Side-chain replacements in a minibinder against a bacterial cytoplasmic protein

The starting design is a 73-residue minibinder that rests three helices against a largely helical face of its target, a bacterial cytoplasmic protein or one domain of it. All structures and binding outcomes here are computed, and none has been tested experimentally.

Target sequence: MKISVDDVKPAIMRLKRARGQLDAVIAGLENENECHDVITQLAAVSKAIDRAGYLVIATGMKQCYSGGIDIDSEHLEKMFLSLA

Starting binder sequence: SIEFDSLEEVILFVLRRAAREGSVRLLLAIYAFLVKAARAGDEDEEENAQVRRQLRYRRRLLRERGVEVEDEQ

Folding the sequences together gives this model.
């Protein structure tokens, strides 16, 4: 799948932020930090990844249709379910 | 080829297509995807509003087909 970097820059930024947050979660677990704090950080990582997934999928579909590529309903179904 | 002005428009296009084709399975798959995205949105209010509008549109499409759906949170 070919996706323009400029079009997915917001998703990349969210993923980079999530990567840093995930590193903090791992460090928190290794340092026996408060359970509540670690869980809160992990929830934030999950949410950032979910939003990035939305941006990537929507951008990819926009690009496919712009390029004259049709995506049939069966493939669309599988694509959305893999990120649900 | 189809040109879209925004990411929201491409999602709405796919929702409308799924409704036209009678693909309840695709509409439910998009719903599961959008609910997850809506849960994630506490950082960008415009993106949150966009996703919520998409969920309301999907709910309307299912109601038109006689399928009862839960309201968004």

The binder's N-terminal loop runs beside target Tyr65 and Ser66. Its first two helices cover a nonpolar surface that includes target Tyr54, Ala58, Met61, Leu76 and Phe80, and its third helix lies near target Arg51 and Tyr54. Each design below makes one replacement in the running best, initially this starting design.

1. Binder valine 51 to isoleucine. The valine, in the third helix, rests against target Tyr54. The predicted outcome is a gain in binding to the target. Isoleucine keeps that contact and also reaches target Arg51, so its extra carbon probably fills space between the two side chains. This design becomes the running best.

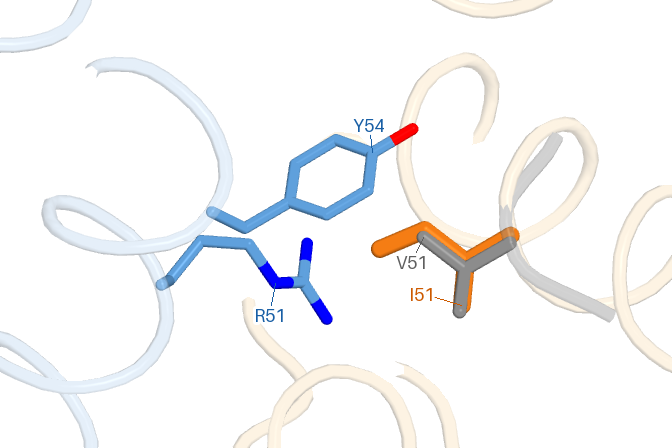
Binder valine 51 (gray) to isoleucine (orange), with target Arg51 and Tyr54 (blue). These views use one predicted model apiece and draw its polar contacts as dashes; the text counts only contacts that most of the models share.

2. Binder aspartate 44 to arginine. This loop aspartate forms a salt bridge with target Arg14. On this prediction, the replacement would make binding much weaker. No reliable bound arrangement emerges, so new contacts cannot be assigned. The likely cause is the charge reversal, which turns attraction to target Arg14 into repulsion. Asp44 stays.

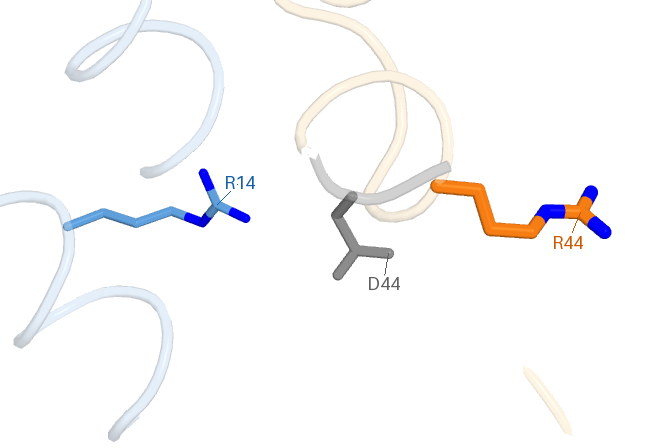
Binder aspartate 44 to arginine, with target Arg14.

3. Binder glutamate 47 to methionine. The glutamate, in the third helix, forms salt bridges with target Arg14 and Arg51 and touches target Leu55. Once methionine is in the sequence, affinity is expected to be much higher. Met47 lies against target Arg51, Tyr54 and Leu55. Elsewhere, binder Ile11 loses contact with target Tyr54 and Ala58, and binder Lys36 loses a hydrogen bond to the backbone of target Leu83. A flexible nonpolar chain seems to suit this patch better than a charge that is costly to strip of water. The running best now carries Ile51 and Met47.

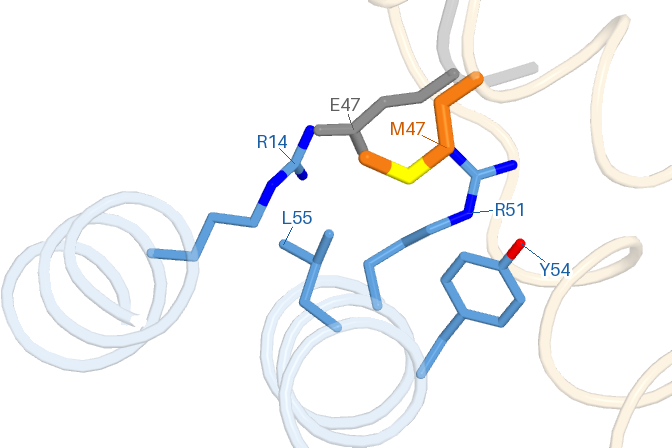
Binder glutamate 47 to methionine, with target Arg14, Arg51, Tyr54 and Leu55.

4. Binder serine 6 to threonine. The serine, just before the first helix, only grazes target Lys62. With threonine included, the binder is predicted to track the running best closely. The new side chain is equally peripheral, which probably leaves its added methyl group little to do. Binder Val10 and Val14 shed some contacts at no evident cost. Ser6 is retained.

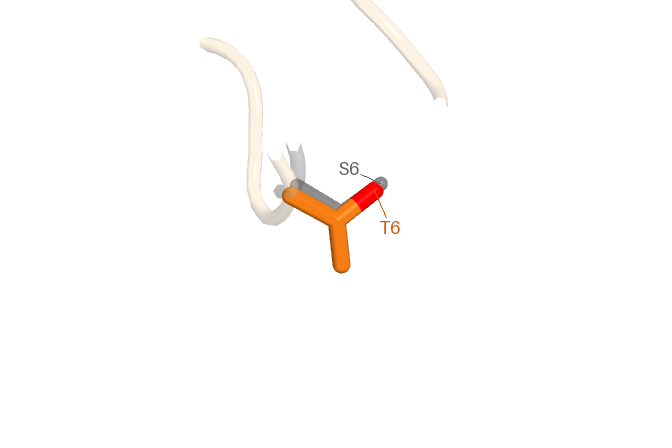
Binder serine 6 to threonine, with no target residue near enough to draw.

5. Binder isoleucine 51 to valine. The isoleucine touches target Arg51 and Tyr54, and this replacement restores the original residue with Met47 now present. In the model, the binder then likely binds more loosely. Valine keeps only the tyrosine contact, although binder Asp42 gains one with target Arg51. Together with design 1, this suggests that the longer side chain helps whether position 47 is glutamate or methionine. Ile51 stays.

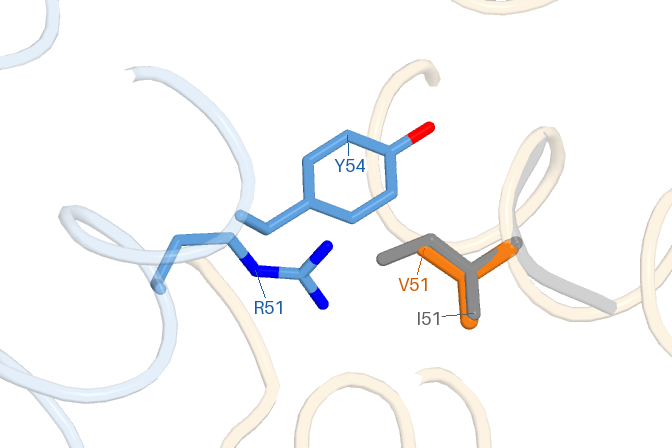
Binder isoleucine 51 to valine, with target Arg51 and Tyr54.

6. Binder isoleucine 11 to phenylalanine. The isoleucine, in the first helix, meets target Phe80. Set against the running best, the variant is predicted to bind about the same. The ring spreads across target Tyr54, Ala58, Met61 and Phe80, but binder Leu7 loses target Thr59 and binder Val10 loses target Ala58 and Tyr65. The gains and losses may simply cancel. Ile11 is kept.

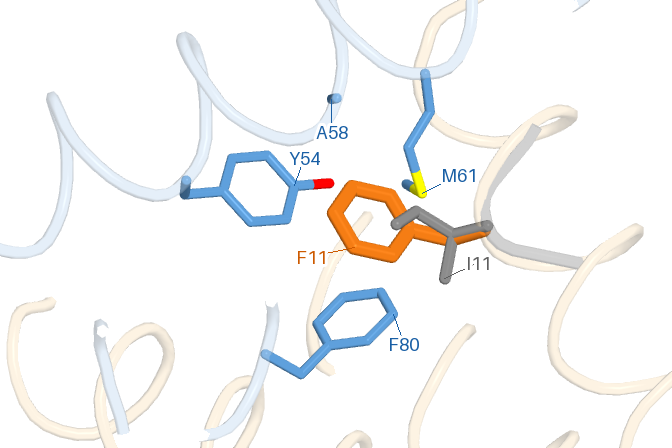
Binder isoleucine 11 to phenylalanine, with target Tyr54, Ala58, Met61 and Phe80.

7. Binder leucine 7 to isoleucine. The leucine, in the first helix, sits against target Ala58, Thr59 and Lys62. The computed outcome is no real change in binding. Isoleucine holds only target Ala58, which binder Ile11 now also touches and binder Val10 releases. This patch appears to tolerate some reshuffling of nonpolar contacts. Leu7 remains.

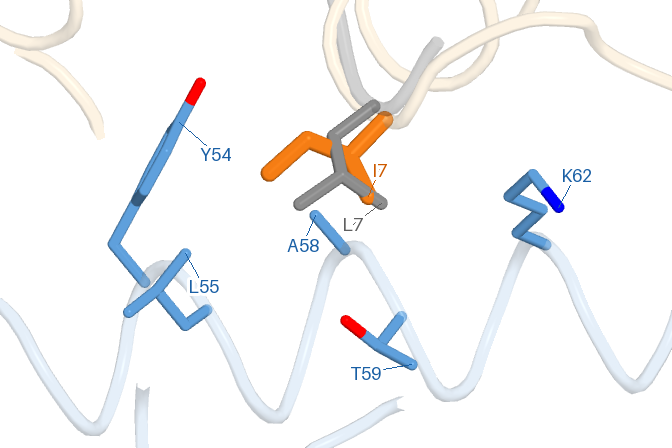
Binder leucine 7 to isoleucine, with target Tyr54, Leu55, Ala58, Thr59 and Lys62.

8. Binder isoleucine 2 to leucine. This loop residue forms backbone-to-backbone hydrogen bonds with target Tyr65 and Ser66 and leans on the tyrosine. On this prediction, leucine would make binding essentially no different. All these contacts persist, presumably because the main chain supplies the hydrogen bonds and either side chain can cover the ring. Ile2 stays.

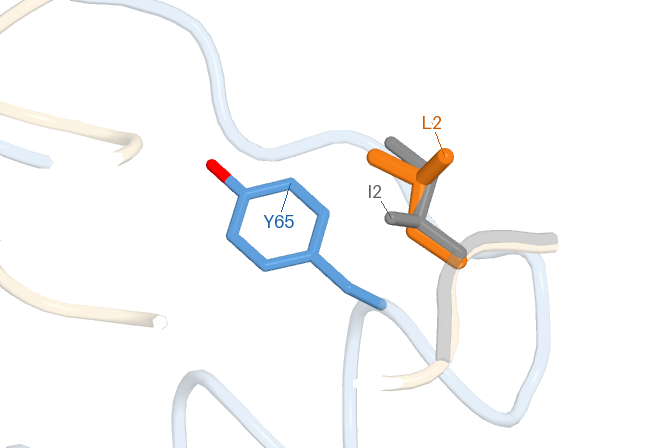
Binder isoleucine 2 to leucine, with target Tyr65.

9. Binder serine 23 to aspartate. The serine, in the loop between the first two helices, has no lasting contact with the target. Once aspartate is in the sequence, modelled affinity is about unchanged. Asp23 makes a hydrogen bond to target Ser73 while binder Glu21 loses its own, so the new bond probably just substitutes for the old. Ser23 is retained.

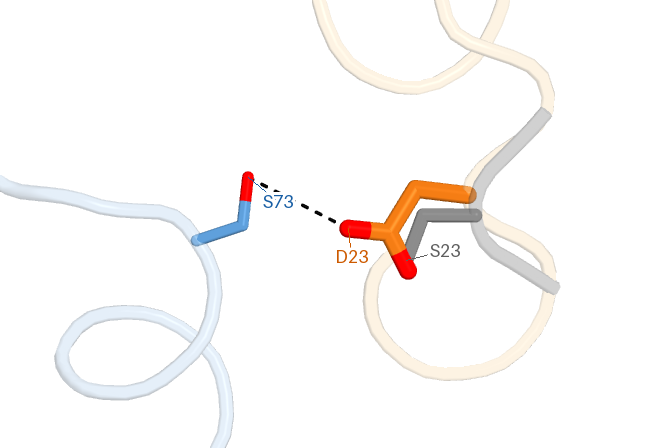
Binder serine 23 to aspartate, with target Ser73.

10. Binder aspartate 5 to glutamate. The aspartate, in the N-terminal loop, does not steadily engage the target. With glutamate included, the binder is expected to stay level with the running best. The longer side chain has the same charge and still finds no partner, which likely explains the result. A salt bridge appears between binder Glu43 and target Arg17 without evident benefit. Asp5 stays.

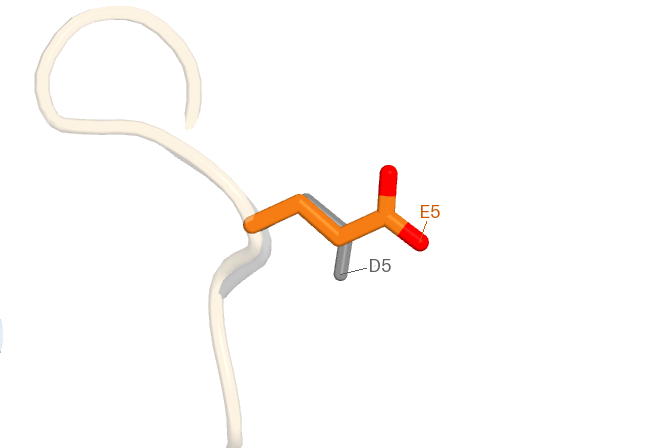
Binder aspartate 5 to glutamate, with no target residue close enough to show.

11. Binder alanine 37 to aspartate. The alanine, in the second helix, lies against target Tyr54, and its backbone forms a hydrogen bond with target Arg51. After the replacement, the binder is predicted to bind far more loosely. The model cannot place it on the target with confidence. A larger, charged group probably fits poorly against the tyrosine ring, even with an arginine nearby. Ala37 is kept.

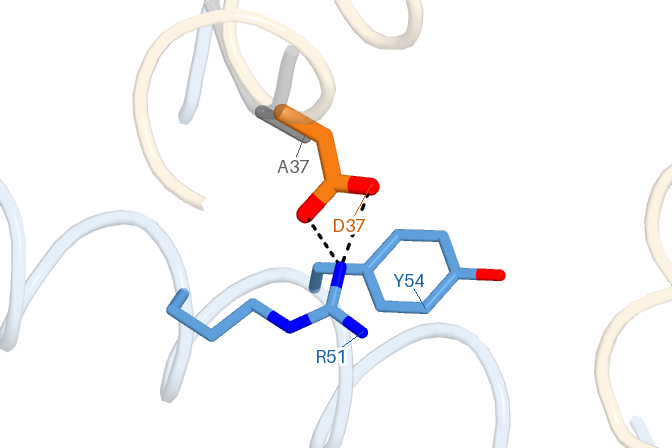
Binder alanine 37 to aspartate, with target Arg51 and Tyr54.

12. Binder alanine 40 to serine. The alanine, at the end of the second helix, touches target Lys47. The serine variant and the running best bind about equally in the prediction. Serine keeps that contact and adds a hydrogen bond to target Asp50. At this polar edge, the bond may be worth little more than those it replaces with water. Ala40 remains.

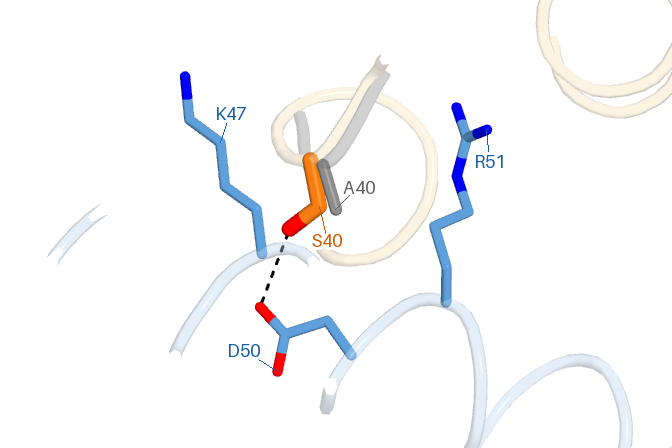
Binder alanine 40 to serine, with target Lys47, Asp50 and Arg51.

13. Binder asparagine 48 to aspartate. The asparagine, in the third helix, forms a hydrogen bond with target Arg51. The predicted outcome is a large loss of binding. Aspartate makes a salt bridge with the same arginine, and binder Val10 loses contacts that it also loses harmlessly in design 4, so the contacts do not explain the drop. One possibility is that another negative charge is unfavorable near the binder's acidic loop. Asn48 stays.

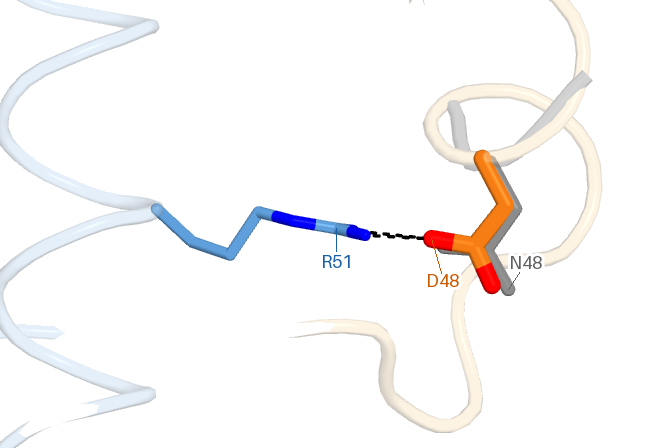
Binder asparagine 48 to aspartate, with target Arg51.

14. Binder alanine 29 to tryptophan. The alanine, in the second helix, fits against target Glu77 and Leu81. On this prediction, tryptophan would make binding much weaker. The calculation yields no dependable complex. The helices probably approach too closely here to admit an indole ring. Ala29 is retained.

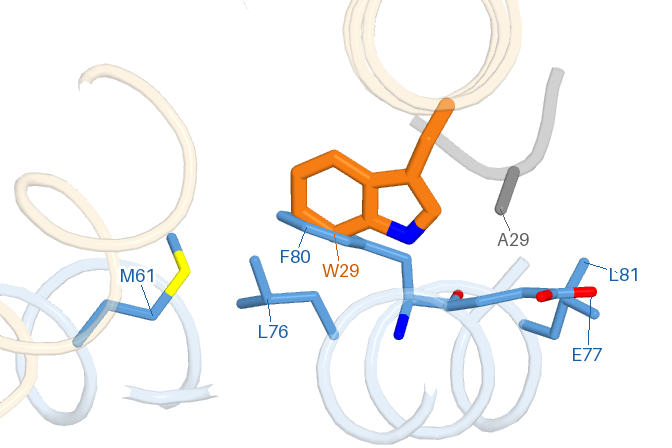
Binder alanine 29 to tryptophan, laid onto the earlier design's pose, with target Met61, Leu76, Glu77, Phe80 and Leu81.

15. Binder aspartate 42 to glutamate. This loop aspartate forms salt bridges with target Arg14 and Arg51. Once glutamate is in the sequence, computed affinity is much lower. Glu42 holds no steady target contact, and binder Ile51 loses touch with target Arg51. Because the charge is unchanged, the extra methylene probably carries the carboxylate out of position. Asp42 stays.

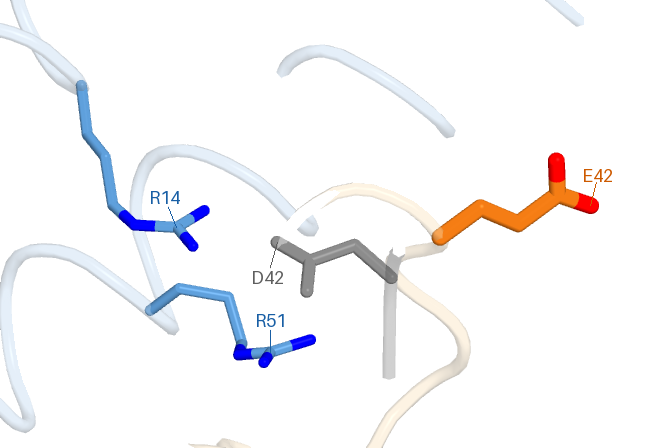
Binder aspartate 42 to glutamate, with target Arg14 and Arg51.

16. Binder isoleucine 30 to leucine. The isoleucine, in the second helix, rests on target Phe80. With leucine included, the binder is predicted to match the running best closely. Leucine covers the same ring, although binder Val10, Ile11 and Val14 give up some contacts. Either nonpolar shape appears adequate. Ile30 is kept.

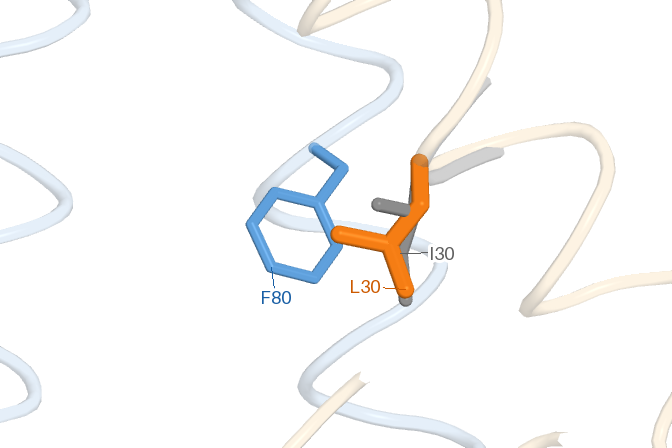
Binder isoleucine 30 to leucine, with target Phe80.

17. Binder glycine 41 to tyrosine. The glycine, in the loop after the second helix, only brushes target Arg51. After the replacement, the modelled binder likely binds far more loosely. Tyrosine reaches target Arg51 and Tyr54, but the binder shifts on the target. Binder Ile2 loses its backbone hydrogen bonds to target Tyr65 and Ser66, and new salt bridges elsewhere do not compensate. The ring may be too bulky for the original arrangement, or the loop may need glycine's flexibility. Gly41 remains.

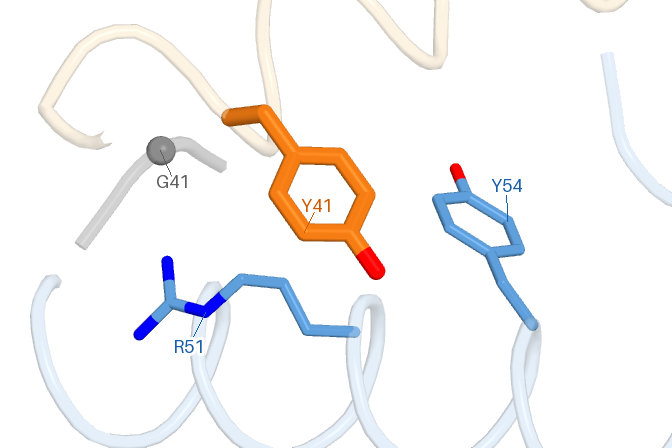
Binder glycine 41 to tyrosine, with target Arg51 and Tyr54.

The best design overall is design 3, which combines valine 51 to isoleucine with glutamate 47 to methionine. Its interface is modelled with confidence, and it is predicted to bind far better than the starting design.

Final binder sequence: SIEFDSLEEVILFVLRRAAREGSVRLLLAIYAFLVKAARAGDEDEEMNAQIRRQLRYRRRLLRERGVEVEDEQ

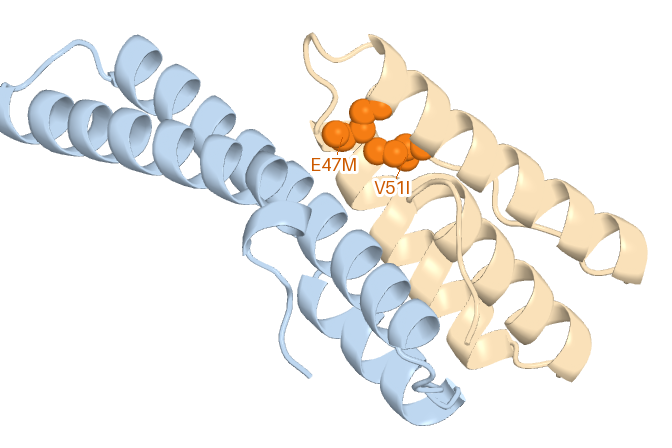
The final complex, with the target pale blue, the binder pale orange and the side chains that differ from the start as orange spheres.

The predictions favor nonpolar coverage of target Arg51, Tyr54 and Leu55, supplied by binder Met47 and Ile51. Beside this patch, they favor short acidic side chains at binder positions 42 and 44 facing target Arg14, and a neutral asparagine at position 48 facing target Arg51. Binder Leu7, Val10, Ile11, Val14, Leu26, Ile30 and Phe33 cover the broad nonpolar surface, where the alternatives tried at positions 7, 11 and 30 are tolerated without gain. The backbone of binder Ile2 pairs with target Tyr65 and Ser66, and binder Arg17, Arg25 and Lys36, which were not varied, pair with target Asp70, Glu77 and Asp50, respectively.

The predictions also favor keeping binder positions 29, 37 and 41 small. They argue against bulk at 29 or 41, negative charge at 37 or 48, a longer acid at 42 and positive charge at 44. An added hydrogen bond or salt bridge does not by itself bring better predicted binding to this target.